Student: The target is an XRE family transcriptional regulator.

Target sequence: MIGERLAELRKLNGDTQESMAKKLHTSTNAVRGWEQNRTSSSQEMLIAICKLYGTSADYLLGLTDIDPSDEARKQRQRLTEEEQNEMHRYEEYLLWKRKK

Starting minibinder sequence: SRERMLAYIARYAIAGLRGMAKADPGEARKYRSLIRMLERASPEELERTIERVMERLGPPERRVMRRQMRFGAEEAAAA

The predicted pose of the binder on its target:
Amino acid sequence: MIGERLAELRKLNGDTQESMAKKLHTSTNAVRGWEQNRTSSSQEMLIAICKLYGTSADYLLGLTDIDPSDEARKQRQRLTEEEQNEMHRYEEYLLWKRKK
Amino acid sequence: SRERMLAYIARYAIAGLRGMAKADPGEARKYRSLIRMLERASPEELERTIERVMERLGPPERRVMRRQMRFGAEEAAAA
């Protein structure tokens, strides 16, 4: 598994190496070794990581550049209607300011 | 518009920096300082400020940030 991709997913999900290890019922040293490309996970552990972060084995193994967790994360981070209205009012203010 | 797109990009960049601050408590002050830079930037300086933030990150963090910033650009285009 590509250690850089694992570290990116962990950071995007706000996990320390320790908290990730706890969620996977493994050691922090195991997580560190995977991310540094010093060791490989078992197949069972790879499946658990995919389930934890909503990604695919193909992405973690480097068979694709497409991370399926991106879409789920994008949906969770979408602006509410209120936040969108605030952004629209901000844009109107900037356009008004430029006309002056 | 460019200003709206940059504001969306900055919002998602901040979300990425917050995630990295949680993921790396030993560097949390660095990430919070970068968040403040983005939050304090004037609309006219926002693009330059984003560039400065990216320059202070290493390659792995830049990859995370580019992924987040792409979401901002996509949401701005859809809105």

Tutor: All the structures and changes in binding here are computed, not measured.

Student: Relative to the starting design, our first parent, would the binder substitution F71K be expected to raise or lower binding?

Tutor: Lower it, most likely by a lot. In helix 4, F71 rests against the target's D70, R73 and K74, while the lysine variant has no reliable predicted pose. Losing the ring and putting a positive charge beside two basic residues may both hurt.

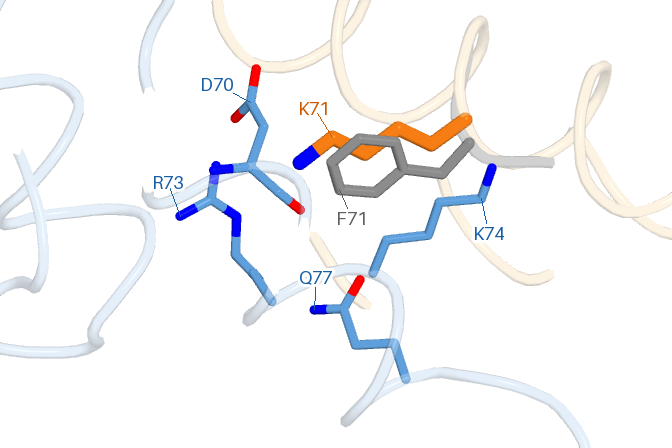
F71K is overlaid on the parent's pose, with the old side chain gray, the new one orange, and target D70, R73, K74 and Q77 blue. Only one of the repeated predictions is pictured each time, with dashes for its possible hydrogen bonds; the text goes by what most predictions agree on, which may be fewer bonds.

Student: Where does the D24E variant stand relative to the parent?

Tutor: Ahead in predicted binding, so it becomes the parent. The binder's loop residue D24 has no lasting target contact, whereas E24 forms a salt bridge with target R10. The extra methylene probably brings the same charge within reach.

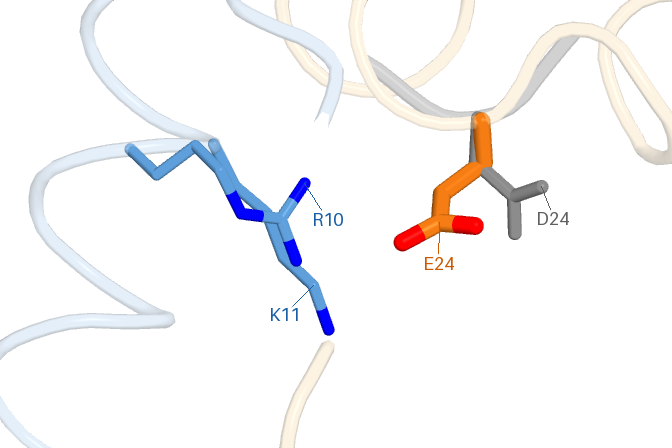
D24E is shown with target R10 and K11.

Student: Claim: the R63K variant binds better than the parent. Agree or disagree?

Tutor: Disagree; it is predicted to bind worse. R63, in helix 4, forms a salt bridge with target E8. Lysine touches both E4 and E8 on the target but pairs with E4 instead. The charge is unchanged, so arginine's reach or its choice of partner may matter.

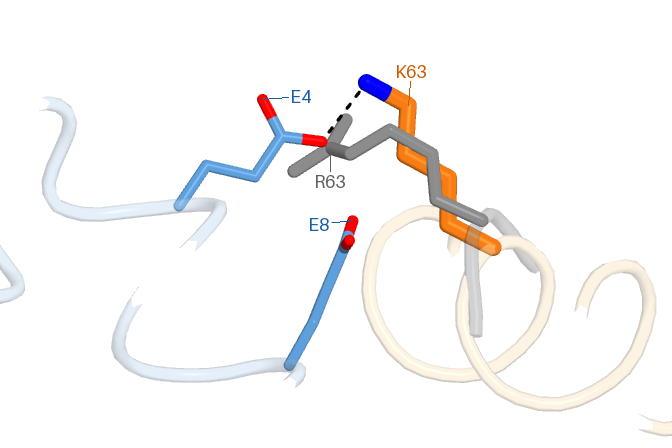
R63K is shown with target E4 and E8.

Student: Does the R67M variant bind more tightly or more loosely than the parent?

Tutor: Far more loosely, by prediction. From helix 4, R67 forms salt bridges with the target's E8, D67 and D70, hydrogen-bonds to its Y59 and leans on its L12. With methionine, no dependable complex emerges. Removing a positive charge near target R73 apparently cannot make up for losing that polar network.

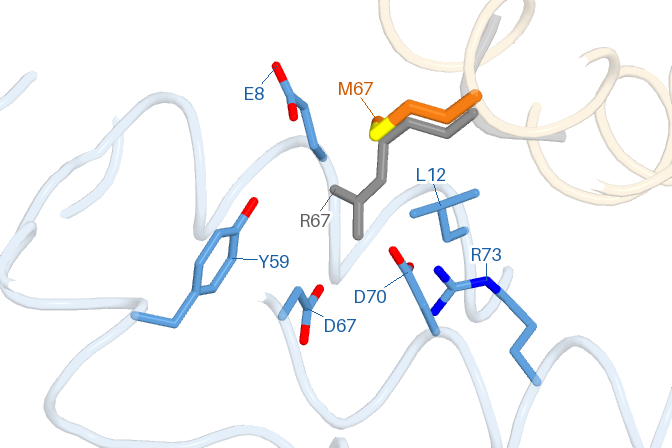
R67M is overlaid on the parent's pose near target E8, L12, Y59, D67, D70 and R73.

Student: Does R11E represent an improvement in binding?

Tutor: No, a predicted regression. R11, in helix 1, lies against target L79 and pairs with target E83; glutamate touches target M87 instead. Elsewhere, binder R4 loses its salt bridge to target E91, though the backbone of binder A23 gains a hydrogen bond to target R10. Reversing the charge beside an acidic partner is a plausible cause.

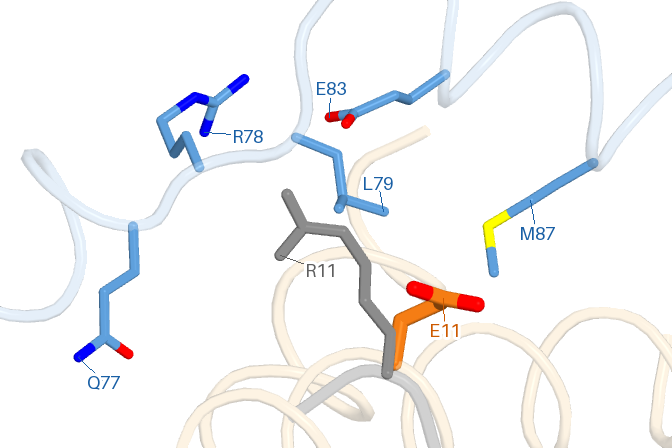
R11E is shown with target L79, E83 and M87.

Student: Would Y12S be expected to raise or lower binding relative to the parent?

Tutor: Lower it, most likely. Y12, in helix 1, rests on target Q77 and hydrogen-bonds to the target backbone at Q77 and R78. Serine only grazes Q77, and binder R4 again loses its bridge to target E91. Serine keeps a hydroxyl but seems too short to deliver it.

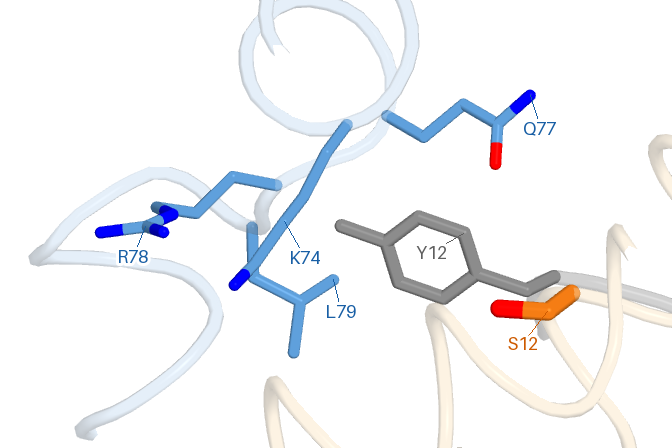
Y12S is shown with target Q77, R78 and L79.

Student: Where does F71R stand against the parent?

Tutor: Far behind in predicted binding. The ring's contacts with target D70, R73 and K74 give way to a complex too uncertain to interpret. As with lysine, a flexible cation seems a poor replacement for an aromatic ring in this partly basic patch.

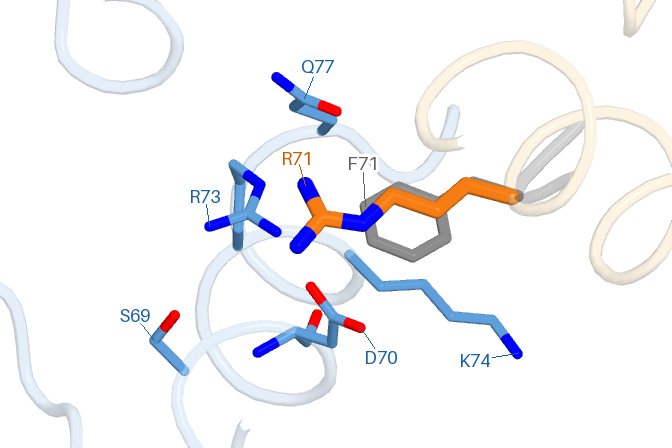
F71R is overlaid on the parent's pose near target D70, R73 and K74.

Student: My claim for this step is that R67Y makes a better binder. Do you agree?

Tutor: I disagree; it is expected to bind much worse, and it cannot be placed reliably on the target. Tyrosine offers bulk and a hydrogen-bond donor, but no positive charge for target E8, D67 and D70. Together with methionine, this suggests that arginine's salt bridges are central.

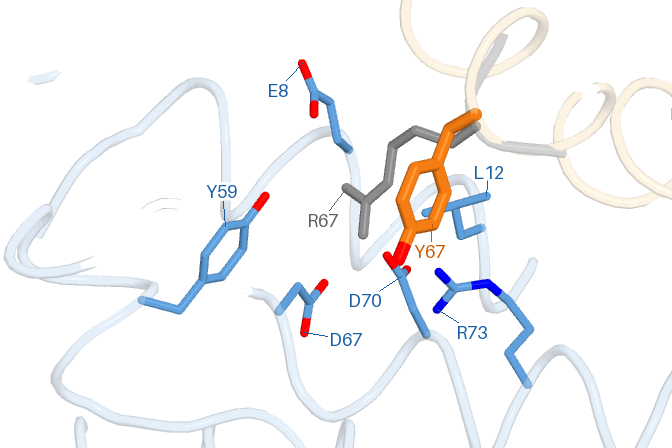
R67Y is overlaid on the parent's pose near target E8, Y59, D67 and D70.

Student: Does E75L make binding tighter or looser?

Tutor: Looser, as modelled. E75, in helix 4, sits against target R78 and hydrogen-bonds to the backbone of target L79. Leucine keeps the first contact, but its side chain cannot accept a hydrogen bond, which may explain the decline. Binder Y12 also gains contact with target L79, while binder R4 loses its bridge to target E91.

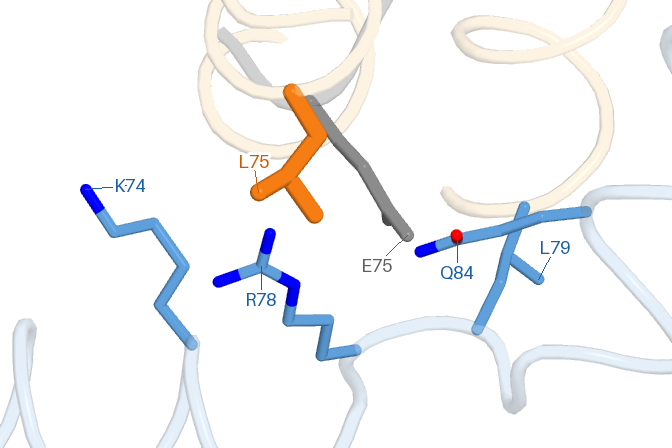
E75L is shown with target R78 and L79.

Student: Is R11D an improvement on the parent?

Tutor: No, a large predicted regression. Where arginine meets target L79 and E83, aspartate leaves no trustworthy pose. It reverses the charge as glutamate does, and its shorter chain offers less nonpolar surface, perhaps explaining the steeper fall.

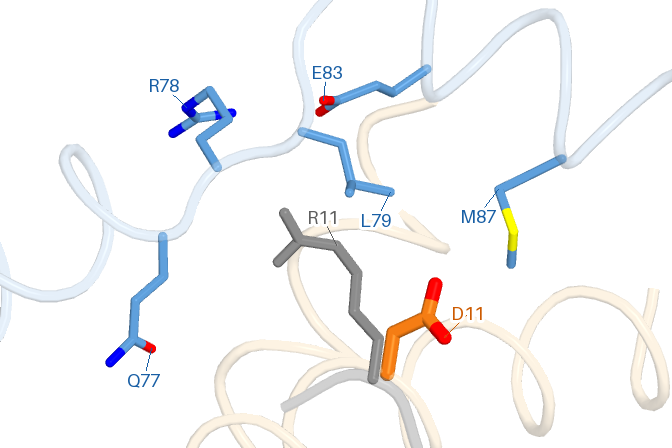
R11D is overlaid on the parent's pose near target L79, E83 and M87.

Student: Should we expect F71Y to raise or lower binding?

Tutor: Raise it, most likely, and it joins D24E in the parent. Tyrosine preserves the ring's packing against target D70, R73 and K74 and adds hydrogen bonds to D70 and R73. Its hydroxyl appears to use the polar surroundings without sacrificing the aromatic fit.

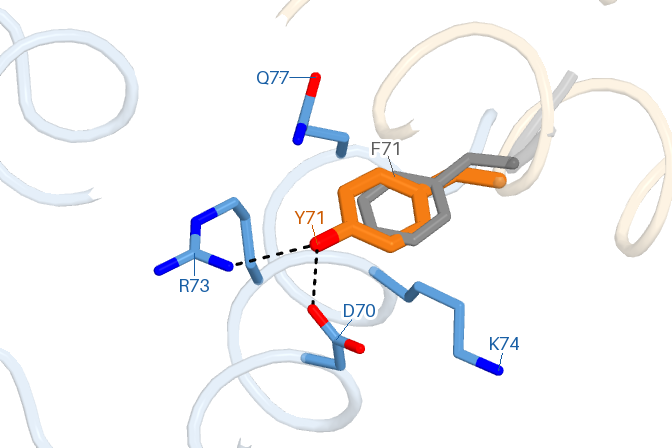
F71Y is shown with target D70, R73 and K74.

Student: Where does Y12H stand relative to this new parent?

Tutor: Ahead, by prediction, so it is carried forward too. Histidine keeps tyrosine's packing and backbone hydrogen bond at target Q77, gives up the bond to target R78 and gains contact with target L79. Binder A7 also settles against target M87. A smaller polar ring may fit more snugly while retaining the reach that serine lacks.

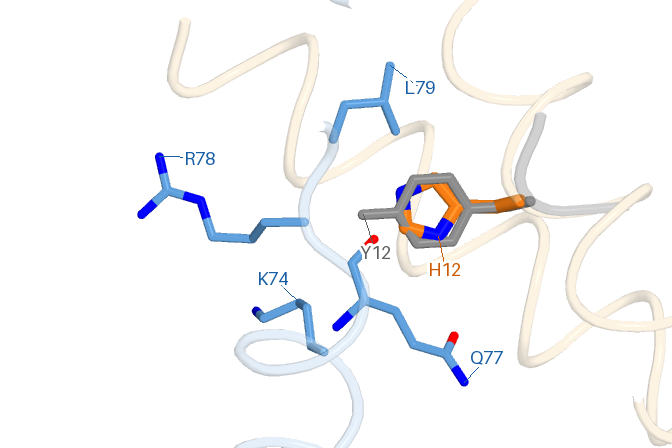
Y12H is shown with target Q77, R78 and L79.

Student: Claim: M20D binds better than the parent. Agree or disagree?

Tutor: Disagree; computed binding is far worse. M20, in helix 1, only brushes target K11, and aspartate holds no steady contact. Yet binder A7 loses target M87, binder K22 loses target G14, and binder H12 loses its hydrogen bond to target Q77. Methionine may help position helix 1, since its own target contact hardly explains so large a drop.

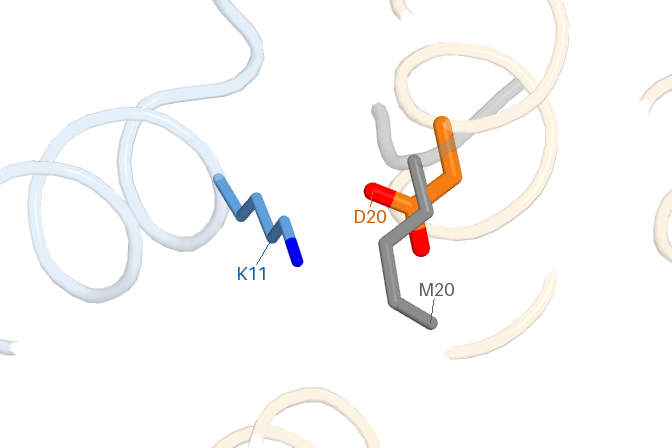
M20D is shown near target K11, with the old binder overlaid on the new pose.

Student: Does the E27D variant bind more tightly or more loosely?

Tutor: Neither; it is predicted to bind about as well, and the parent keeps E27. Neither acid makes a lasting target contact from this loop position, which probably explains why length matters little.

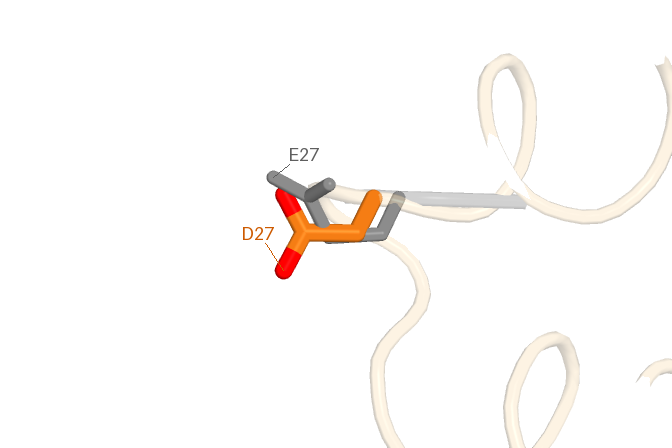
E27D is shown with no target residue close enough to draw.

Student: Does V64N improve binding?

Tutor: No, the prediction is a large regression. V64, in helix 4, nestles against target E8, K11 and L12, while the asparagine variant has no convincing pose. The leucine and the carbon stretches of those charged side chains likely suit a small hydrophobic group better than an amide.

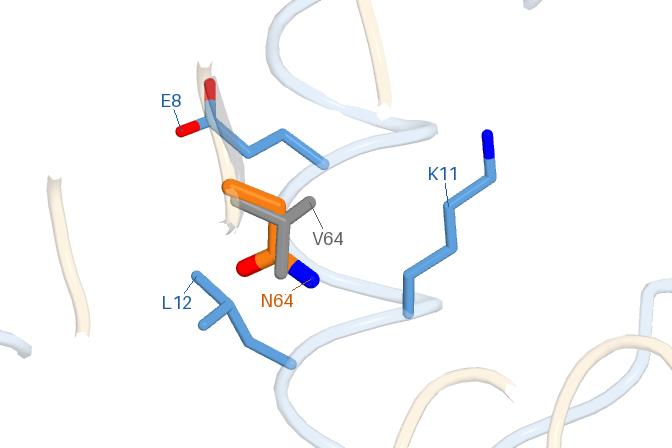
V64N is overlaid on the parent's pose near target E8, K11 and L12.

Student: Would Y71R be expected to raise or lower binding?

Tutor: Lower it sharply, most likely. Y71 lies against target D70, R73 and K74 and hydrogen-bonds to the first two; with arginine, the binder's placement becomes uncertain. Arginine can donate hydrogen bonds too, so the preference seems to be for an uncharged ring.

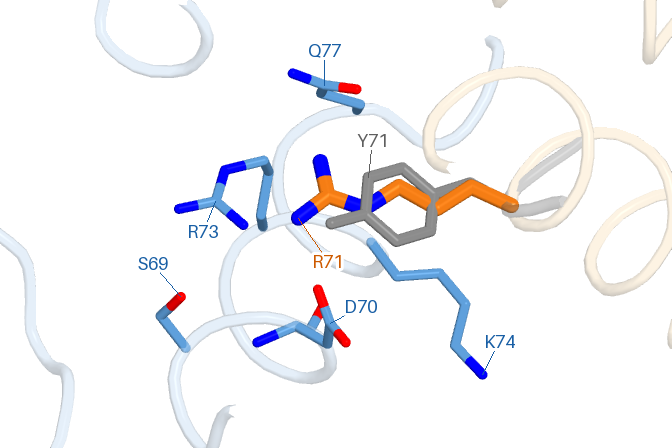
Y71R is overlaid on the parent's pose near target D70, R73 and K74.

Student: How does E75D stand against the parent?

Tutor: Level in predicted binding, so E75 stays. Both acids rest against target R78, form a salt bridge with it and hydrogen-bond to the backbone of target L79. Binder E74 also gains packing against target K74. Given leucine's result, the carboxylate appears to matter more than chain length.

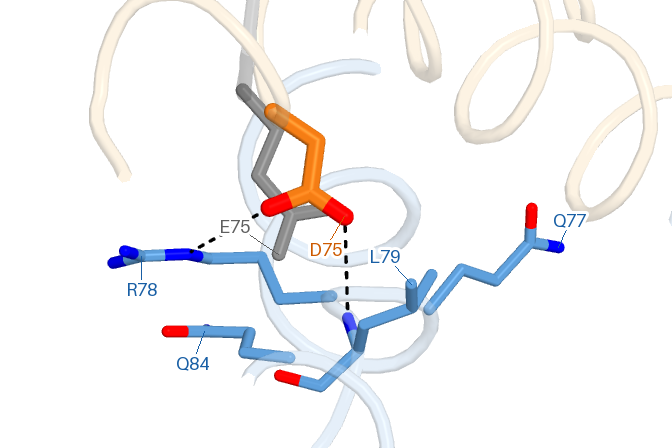
E75D is shown with target R78 and L79.

Student: Claim: A23K is a better binder than the parent. Agree or disagree?

Tutor: Disagree; it is modelled to bind far worse. A23, at the end of helix 1, tucks against target K11 and G14, and the lysine variant yields no reliable arrangement. A long, positive side chain probably crowds this close approach and may be repelled by target R10 and K11.

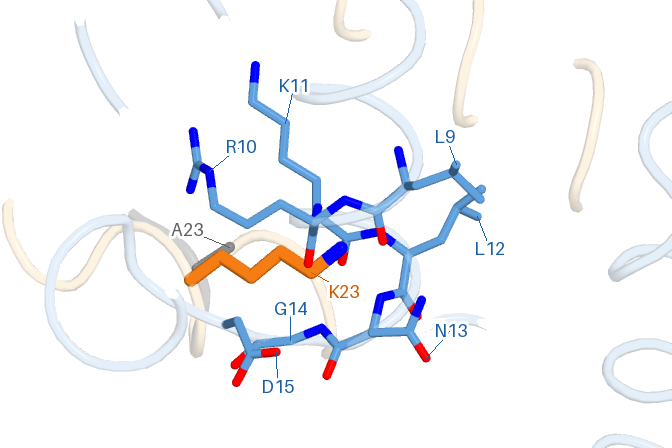
A23K is overlaid on the parent's pose near target R10, K11 and G14.

Student: Which design is best overall?

Tutor: The one carrying D24E, F71Y and Y12H. It is predicted to bind far better than the start, and its interface is modelled with confidence.

Its sequence is: SRERMLAYIARHAIAGLRGMAKAEPGEARKYRSLIRMLERASPEELERTIERVMERLGPPERRVMRRQMRYGAEEAAAA

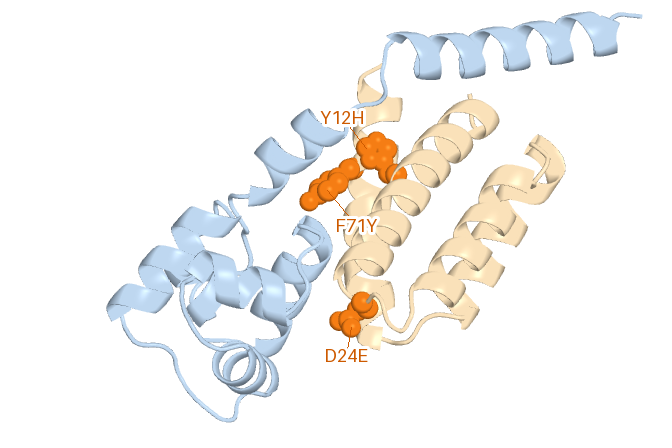
The final complex has the target pale blue and the binder pale orange, with the substituted side chains H12, E24 and Y71 as orange spheres.

Student: What does this target want from a binder?

Tutor: On binder helix 4, the predictions favor arginine at 67 for the target's acidic E8, D67 and D70, and an aromatic ring at 71, preferably tyrosine, against its D70, R73 and K74. They also favor a small hydrophobic residue at 64, arginine over lysine at 63, and either acid at 75 for the backbone of target L79.

On helix 1 and the following loop, they favor arginine at 11 beside target L79, and a polar ring at 12, preferably histidine, that reaches the backbone of target Q77. They also favor keeping methionine at 20 and a small residue at 23, with glutamate at 24 to reach target R10.

They argue against lysine or arginine at 71, uncharged replacements at 67, acids at 11, aspartate at 20, serine at 12, lysine at 23, asparagine at 64 and leucine at 75. The predicted gains all come from modest substitutions that keep a side chain's charge or ring while adding a contact.